Engineer: The target is oligoendopeptidase F from Allomuricauda.

Target sequence: MKTRKISYFEWISAEEMHEQSKDWFMQLNFIRDEQRFFQDLIKNHTLDILDEKLFDESKKVVALLSEMEKSLIPLFKEVQKHKNQLEIMVDDVDQPEMEKAYQKSHQNISKKMGSYVVRYRSLKEKIFSLLKTVLKKRKRRRLLN

Starting binder: MSSLTPAERREYFALRDFLIRRFALGEGAASLGEVLAALARFIELWRRIDEDLLRQVAELRRQ

Folding the sequences together gives this model.
Amino acid sequence: MKTRKISYFEWISAEEMHEQSKDWFMQLNFIRDEQRFFQDLIKNHTLDILDEKLFDESKKVVALLSEMEKSLIPLFKEVQKHKNQLEIMVDDVDQPEMEKAYQKSHQNISKKMGSYVVRYRSLKEKIFSLLKTVLKKRKRRRLLN
Amino acid sequence: MSSLTPAERREYFALRDFLIRRFALGEGAASLGEVLAALARFIELWRRIDEDLLRQVAELRRQ
């Protein structure tokens, strides 16, 4: 028996959609903060890269991360708008036609969230691989004080 | 909501702080081995967080 009863396409109420949209909003805030963290890590290593192949790979990864940061913006705004609209509807008069429209929007956003997270995971694996390689190639260890 | 314990979640953010301080701010005297171990542990915890997120989104997309 499952304790989580999220049924997006069947019996999802405005209240349930609102709770899910709040979760998405928090998740996107976490992702945005994490992407800034990765940018800072990669930038600090690019100054130390003398290997031309590693430098080129770092530039590609930075470009992909910048692309992910740019594509986050419209998704974040869409989720925020959807969340705010649901908050008003939960507190207001029941409007069946409005609820159907929000359910459609909710479904579309859910798909966008899934696609984004999958693409971001693939990028994060590339970032980790790059960071490991760069660290191992720093043969001359020095204290960074 | 996450498979991480509260202690593991605190560890995740502590590892982020450690990594950024060593790379961006140059704080502390950390060996290559220590930084690589921290990165490996960070990746382990990160994967569990990311898998939880994917599971949640996949569940919402279907019935």
């Amino acid at each position: 028996m499952k304790t989580r009863k999220i049924s997006y396409f069947e019996w999802i109420s405005a209240e349930e959609m609102h709770e899910q949209s709040k979760d998405w909003f928090m998740q996107l805030n976490f992702i945005r903060d994490e992407q800034r963290f990765f940018q800072d890590l990669i930038k600090n290593h690019t100054l130390d890269i003398l290997d031309e192949k590693l430098f080129d790979e770092s530039k590609k990864v930075v470009a992909l991360l910048s692309e992910m940061e740019k594509s986050l913006i419209p998704l974040f705004k869409e989720v925020q708008k959807h969340k705010n609209q649901l908050e008003i509807m939960v507190d207001d008069v029941d409007q069946p036609e409005m609820e159907k429209a929000y359910q459609k929007s909710h479904q579309n956003i859910s798909k966008k969230m899934g696609s984004y997270v999958v693409r971001y995971r693939s990028l994060k694996e590339k970032i980790f691989s790059l960071l490991k390689t760069v660290l191992k190639k720093r043969k001359r260890r020095r204290l960074l004080n | 909501m996450s498979s991480l314990t509260p202690a593991e979640r605190r560890e995740y953010f502590a590892l982020r702080d450690f990594l950024i301080r060593r790379f961006a701010l140059g704080e502390g005297a950390a060996s290559l081995g220590e930084v690589l171990a921290a990165l490996a542990r960070f990746i382990e915890l990160w994967r569990r967080i990311d898998e939880d997120l994917l599971r949640q989104v996949a569940e919402l997309r279907r019935q």

Every structure and effect discussed here is a prediction, and none rests on measured binding.

What does R16K do to the starting binder?

Analyst: It ranks lower. R16, in the binder's first helix, forms a salt bridge with target D33 and lies against target F37. Lysine keeps the charge, but the candidate has no reliable predicted pose, so arginine's broad, flat guanidinium group may matter too.

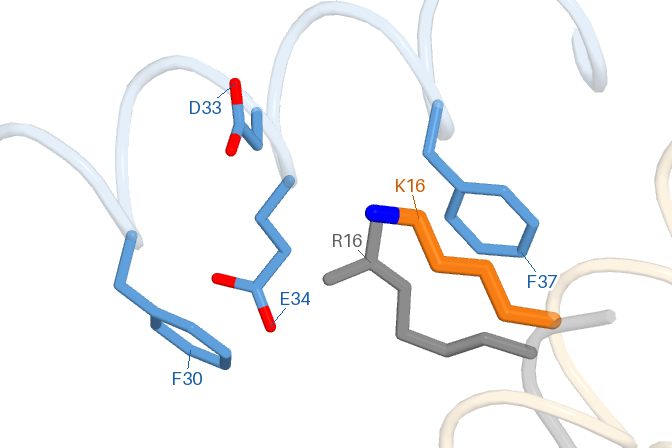
R16K beside target F30, D33, E34 and F37, with the old side chain gray, the new one orange and target residues blue. In every panel, a dashed line is a polar contact in that particular model; the discussion ignores those that don't recur across predictions.

Engineer: What about R47F, in the second helix?

Analyst: The modelled interaction gets far weaker. Binder R47 pairs with target E125, a salt bridge that phenylalanine cannot make. That loss is a plausible cause, though the new placement is too uncertain to interpret.

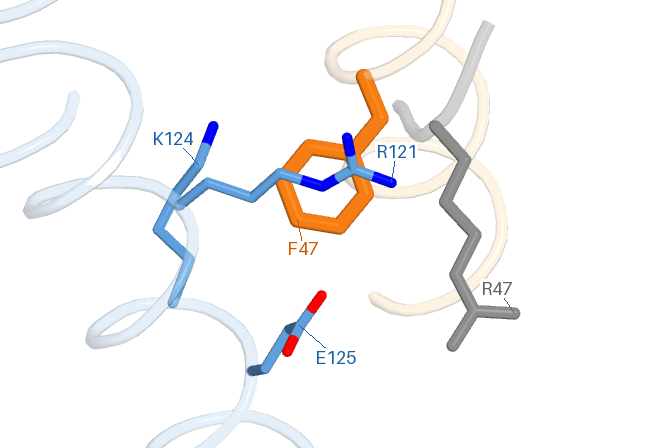
R47F with target R121, K124 and E125.

Engineer: How does R16T fare?

Analyst: It scores far below the starting design, with no dependable pose. Threonine is short and neutral, so it probably gives up both the charge pairing with target D33 and the reach to F37.

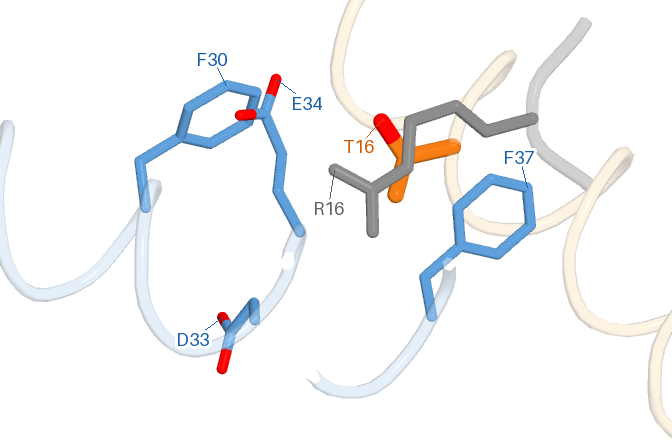
R16T with target F30, D33, E34 and F37.

Engineer: And Y12W, in the first helix?

Analyst: That is expected to reduce affinity sharply. Binder Y12 rests on target F30 and hydrogen-bonds to E34. Tryptophan lacks the hydroxyl and has a bulkier ring system, but without a trustworthy pose those explanations cannot be separated.

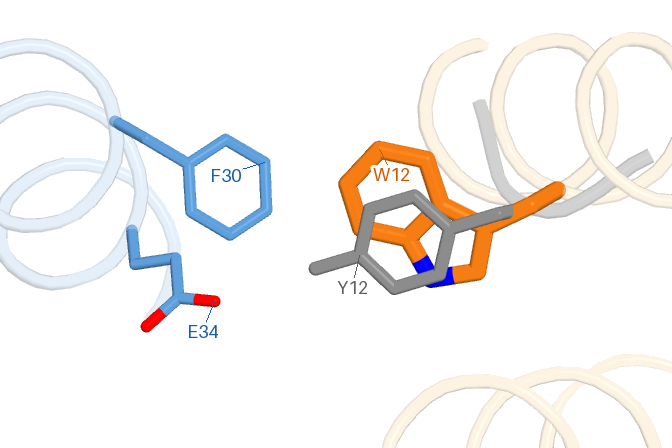
Y12W with target F30 and E34.

Engineer: What happens with D50E?

Analyst: It ranks far lower. From the second helix, binder D50 forms salt bridges with target R121 and K124. Glutamate carries the same charge one carbon farther out, and the predicted placement becomes unreliable, suggesting that this site is sensitive to length.

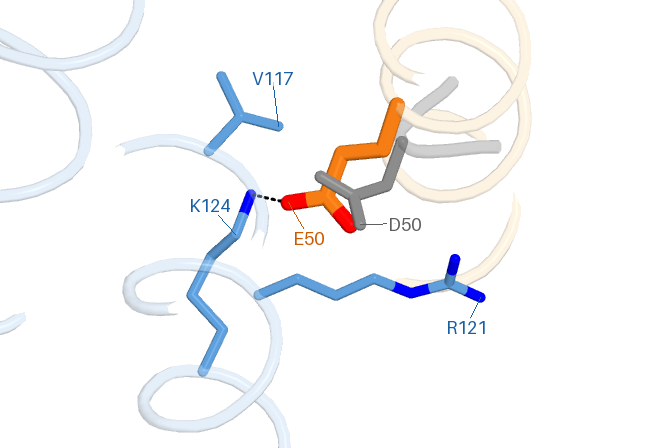
D50E with target V117, R121 and K124.

Engineer: How does V57W compare?

Analyst: It scores about level, so the starting design remains the current lead. Binder V57, late in the second helix, touches target G114. Tryptophan also reaches target W24, S110, M113 and V117, and hydrogen-bonds to Q27. However, binder L39 loses target K132, and binder W46 loses its packing against target R121 and E125, which may cancel the gain.

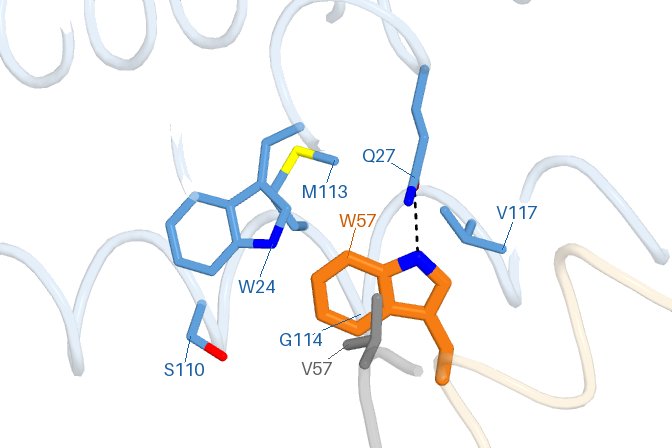
V57W with target W24, Q27, S110, M113, G114 and V117.

Engineer: What does R16H give?

Analyst: A much weaker modelled interaction, and no convincing pose. Histidine is shorter than arginine and mostly uncharged at neutral pH, so it is probably a poor partner for target D33.

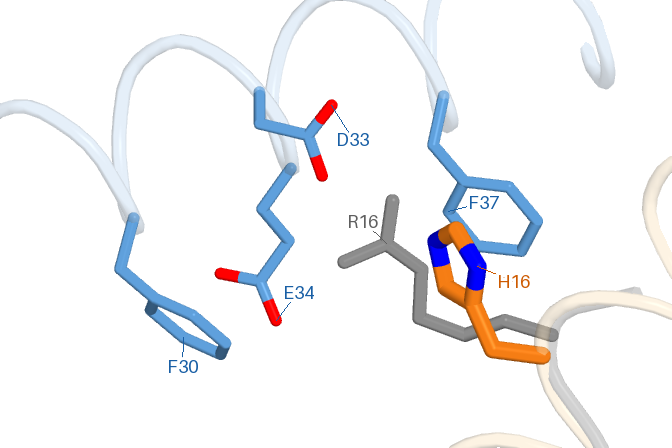
R16H laid onto the earlier design's pose, with target F30, D33, E34 and F37.

Engineer: And L32I, near the start of the second helix?

Analyst: This candidate ranks far higher and becomes the current lead. Leucine contacts target L135, while isoleucine keeps that contact and adds target R138 and K139. Branching closer to the backbone may fit better against the long carbon stems of those charged residues.

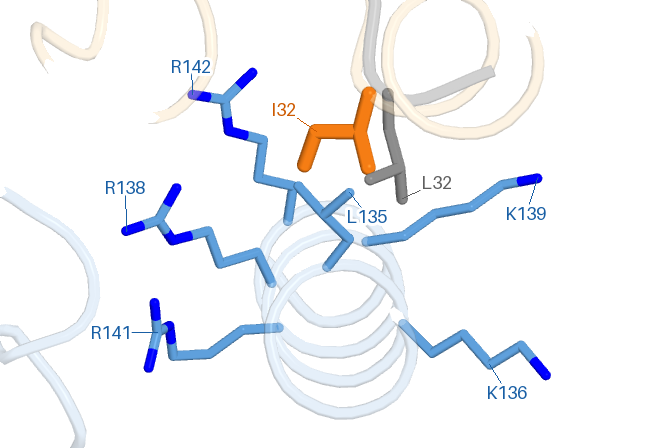
L32I with target L135, K136, R138, K139, R141 and R142.

Engineer: With L32I in place, what does L54M do?

Analyst: The ranking hardly moves, and the mutation is not kept. In the second helix, methionine covers the same target residues as leucine: V117, V118 and R121. Binder V57 loses a contact it has with target M113 in the current lead. The more flexible chain seems to offer no advantage.

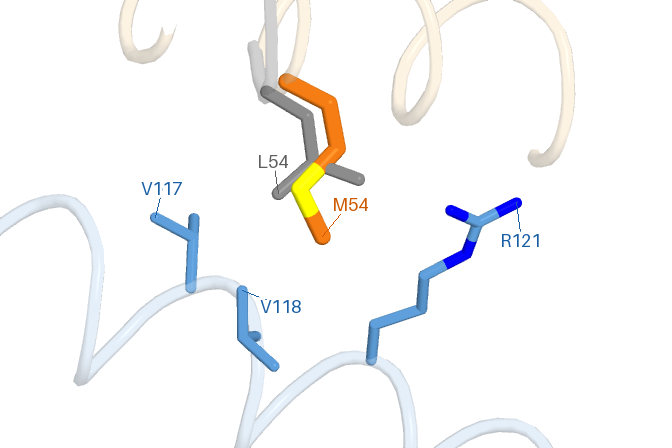
L54M with target V117, V118 and R121.

Engineer: How about V35I?

Analyst: It is expected to enhance affinity, and it joins L32I in the current lead. Both side chains sit against target L135 from the second helix. The extra carbon may fill that hydrophobic contact more snugly, although the contacts alone do not explain the gain.

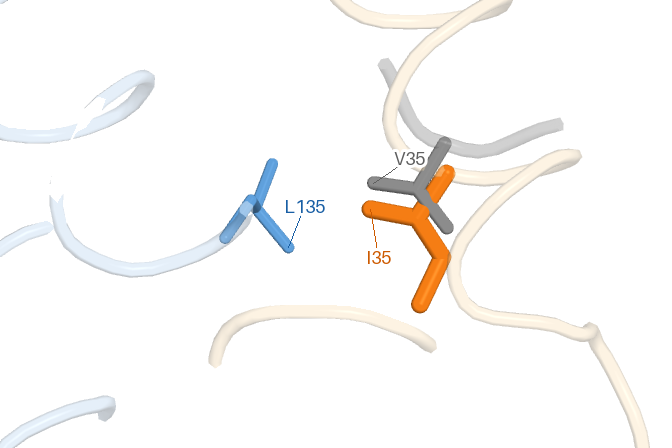
V35I with target L135.

Engineer: Where does I43E land?

Analyst: About even with the current lead, so I43 stays. Midway along the second helix, glutamate still touches target F128 and adds a salt bridge to K132. Binder L39 and F42 gain packing against target F128 and F38, respectively. Possibly offsetting this, binder D50 loses its salt bridge to target R121, and binder W46 loses its hydrogen bond to target E34 and its contact with E125.

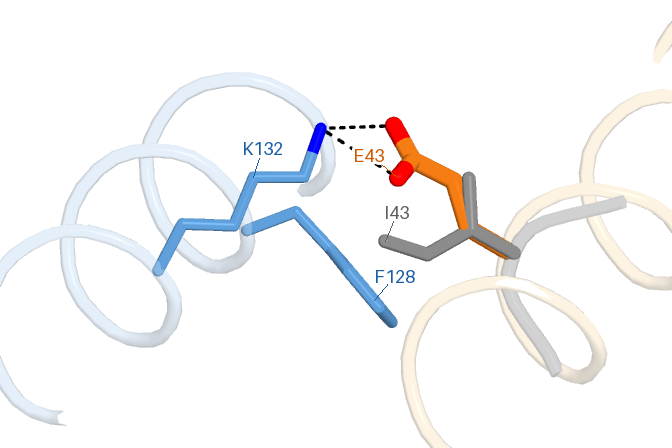
I43E with target F128 and K132.

Engineer: What is the effect of I32P?

Analyst: The modelled interaction gets stronger, so the current lead now carries P32 and I35. By this stage binder I32 lies against target R138, K139 and R142. Proline keeps those partners, while binder L36 gains target K132. Proline is often tolerated at the start of a helix, and its rigidity may help position this one.

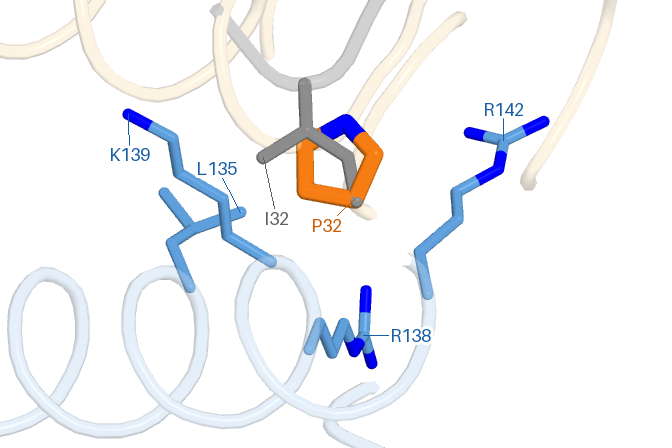
I32P with target L135, R138, K139 and R142.

Engineer: And D50Y?

Analyst: It scores far below the current lead and cannot be placed with confidence. Tyrosine removes the charge that pairs with target R121 and K124, and adds bulk. Together with D50E, this suggests that the position needs a side chain both short and acidic.

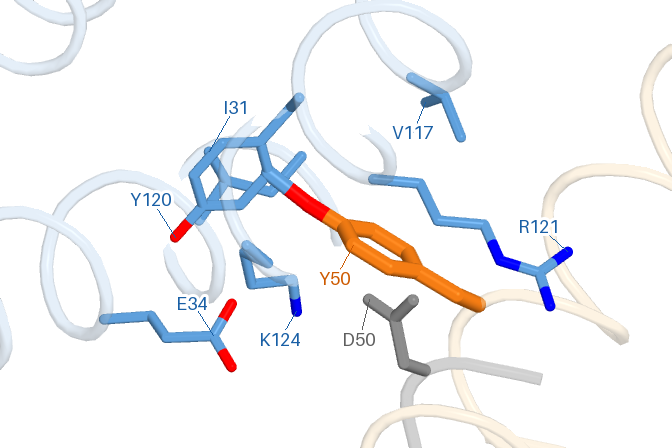
D50Y with target I31, E34, V117, Y120, R121 and K124.

Engineer: What about R61Y, near the end of the second helix?

Analyst: That candidate ranks lower. Arginine touches target S110, whereas tyrosine lies against target K111 and G114. A flexible, charged chain may suit this edge better than a rigid ring, but the contacts give no clear reason.

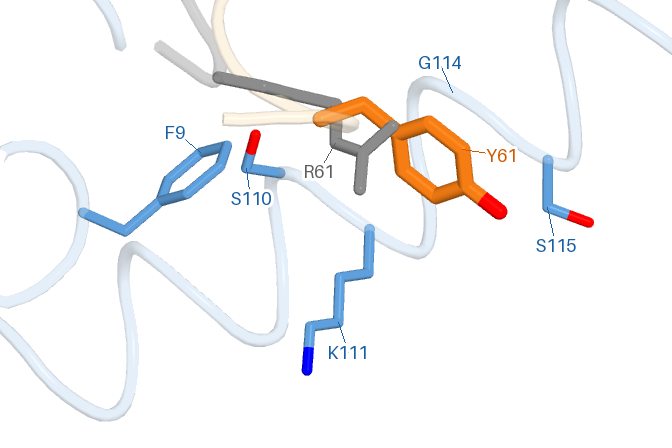
R61Y with target F9, S110, K111, G114 and S115.

Engineer: How does R62G, next door, turn out?

Analyst: Predicted affinity is essentially unchanged, and R62 is retained. It only grazes target Y8 and F9, and glycine makes no persistent contact, so this side chain appears to contribute little.

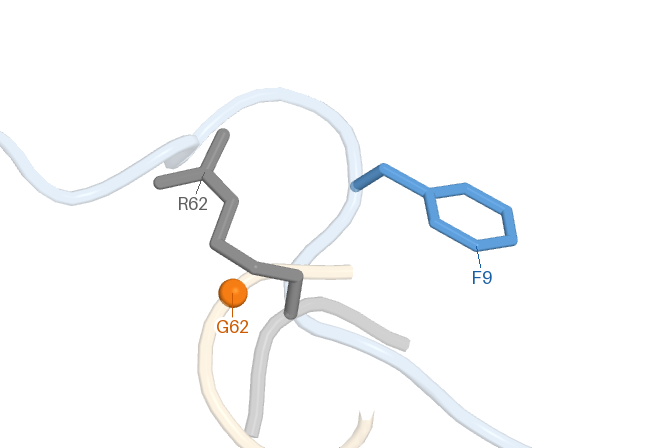
R62G with target F9.

Engineer: What comes of R16M?

Analyst: It is expected to reduce affinity greatly, and its pose is uncertain. Methionine could in principle lie against target F37, but it has no charge for D33. Since lysine, threonine and histidine also fall short, arginine's combination of charge, reach and shape seems to be what counts.

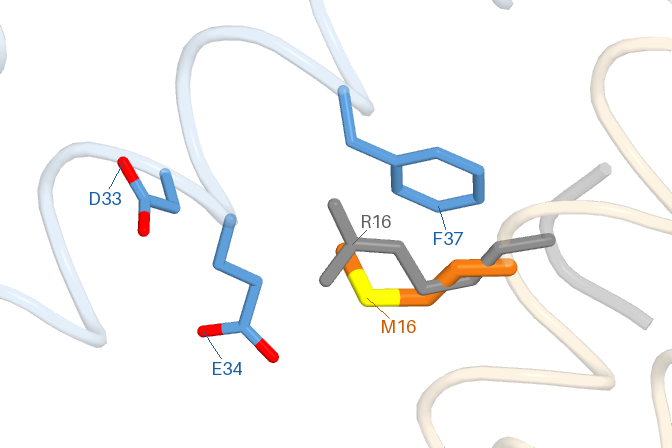
R16M with target D33, E34 and F37.

Engineer: And I35V, now that binder P32 is present?

Analyst: The reversal scores below the current lead. Valine still touches target L135, but binder F23 loses target V134 and R138, and binder A24 loses target L41. Binder L36 gains target K136 and binder R61 gains a backbone hydrogen bond with target S110, apparently without compensating. Isoleucine may help seat the first helix.

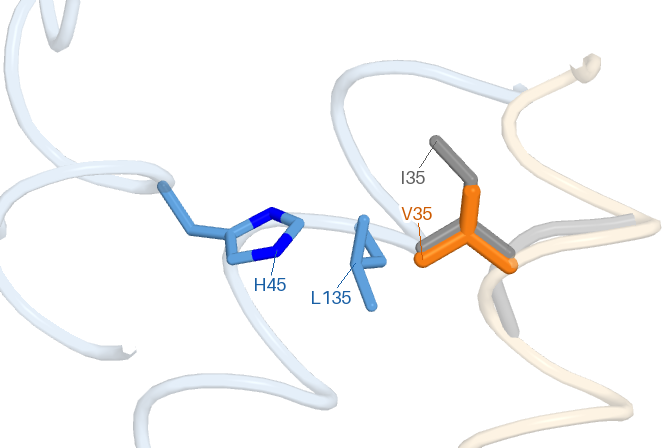
I35V with target H45 and L135.

Engineer: How does F42L do?

Analyst: The modelled interaction becomes much weaker. Binder F42, in the second helix, spans target F37 and F128, while leucine reaches only F37. Binder L39 picks up target F128, and binder M1 loses target F30. An aromatic ring bridging those target phenylalanines, F37 and F128, looks hard to replace.

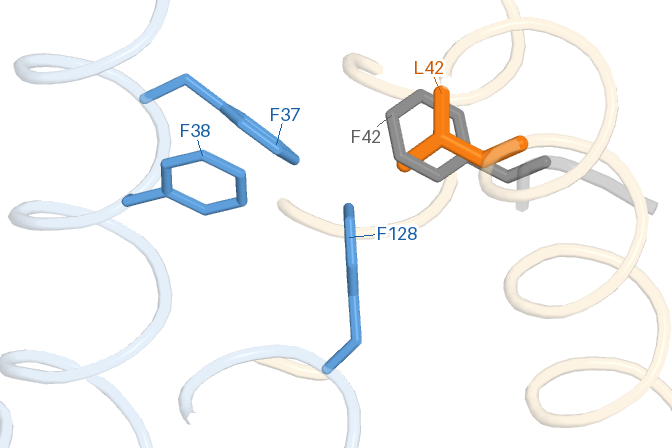
F42L with target F37, F38 and F128.

Engineer: What does L39F do?

Analyst: It ranks far lower. Binder L39, in the second helix, sits against target L131 and K132, and phenylalanine adds F128 and L135. Hydrogen bonds appear from binder Y12 to target E34 and, through backbone, from binder F23 to target R138, while binder A24 meets target N44. Yet binder P32, L36 and L53 lose target R138, K132 and I31, respectively. The larger ring may shift the helix out of its better fit.

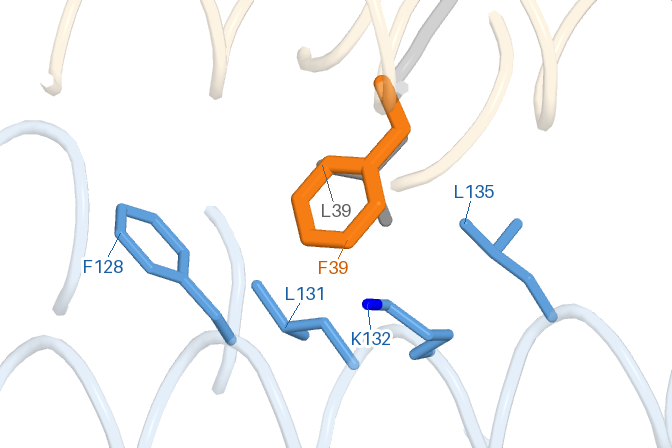
L39F with target F128, L131, K132 and L135.

Engineer: Which design is best overall?

Analyst: The one carrying L32P+V35I, with proline reached by way of isoleucine. It ranks far higher than the start, and its interface is predicted with confidence.

Final binder: MSSLTPAERREYFALRDFLIRRFALGEGAASPGEILAALARFIELWRRIDEDLLRQVAELRRQ

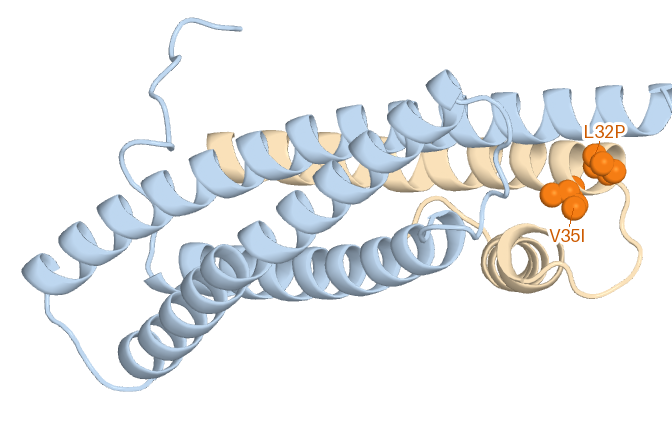
The final complex, with the target pale blue, the binder pale orange and the side chains changed by L32P+V35I as orange spheres.

Engineer: So what does this target want from a binder?

Analyst: The predictions favor a closely fitted hydrophobic core. Binder F42 bridges target F37 and F128, leucine suits binder position 39, and binder I20 and F23 cover the patch around target L41. Early in the binder's second helix, they favor proline at 32 against target R138, K139 and R142, and isoleucine at 35 against target L135.

Around that core, they favor specific charged partners: binder R16 for target D33, binder R47 for target E125, and binder D50 for target R121 and K124. Binder positions 43, 54, 57 and 62 tolerate the mutations tried, without gain.

They argue against replacing those charged partners, even with the same charge at 16 or 50, against shrinking binder F42 to leucine, and against the rings introduced by Y12W, L39F and R61Y. Extra local contacts bring no predicted benefit in the candidates that lose others elsewhere along the binder.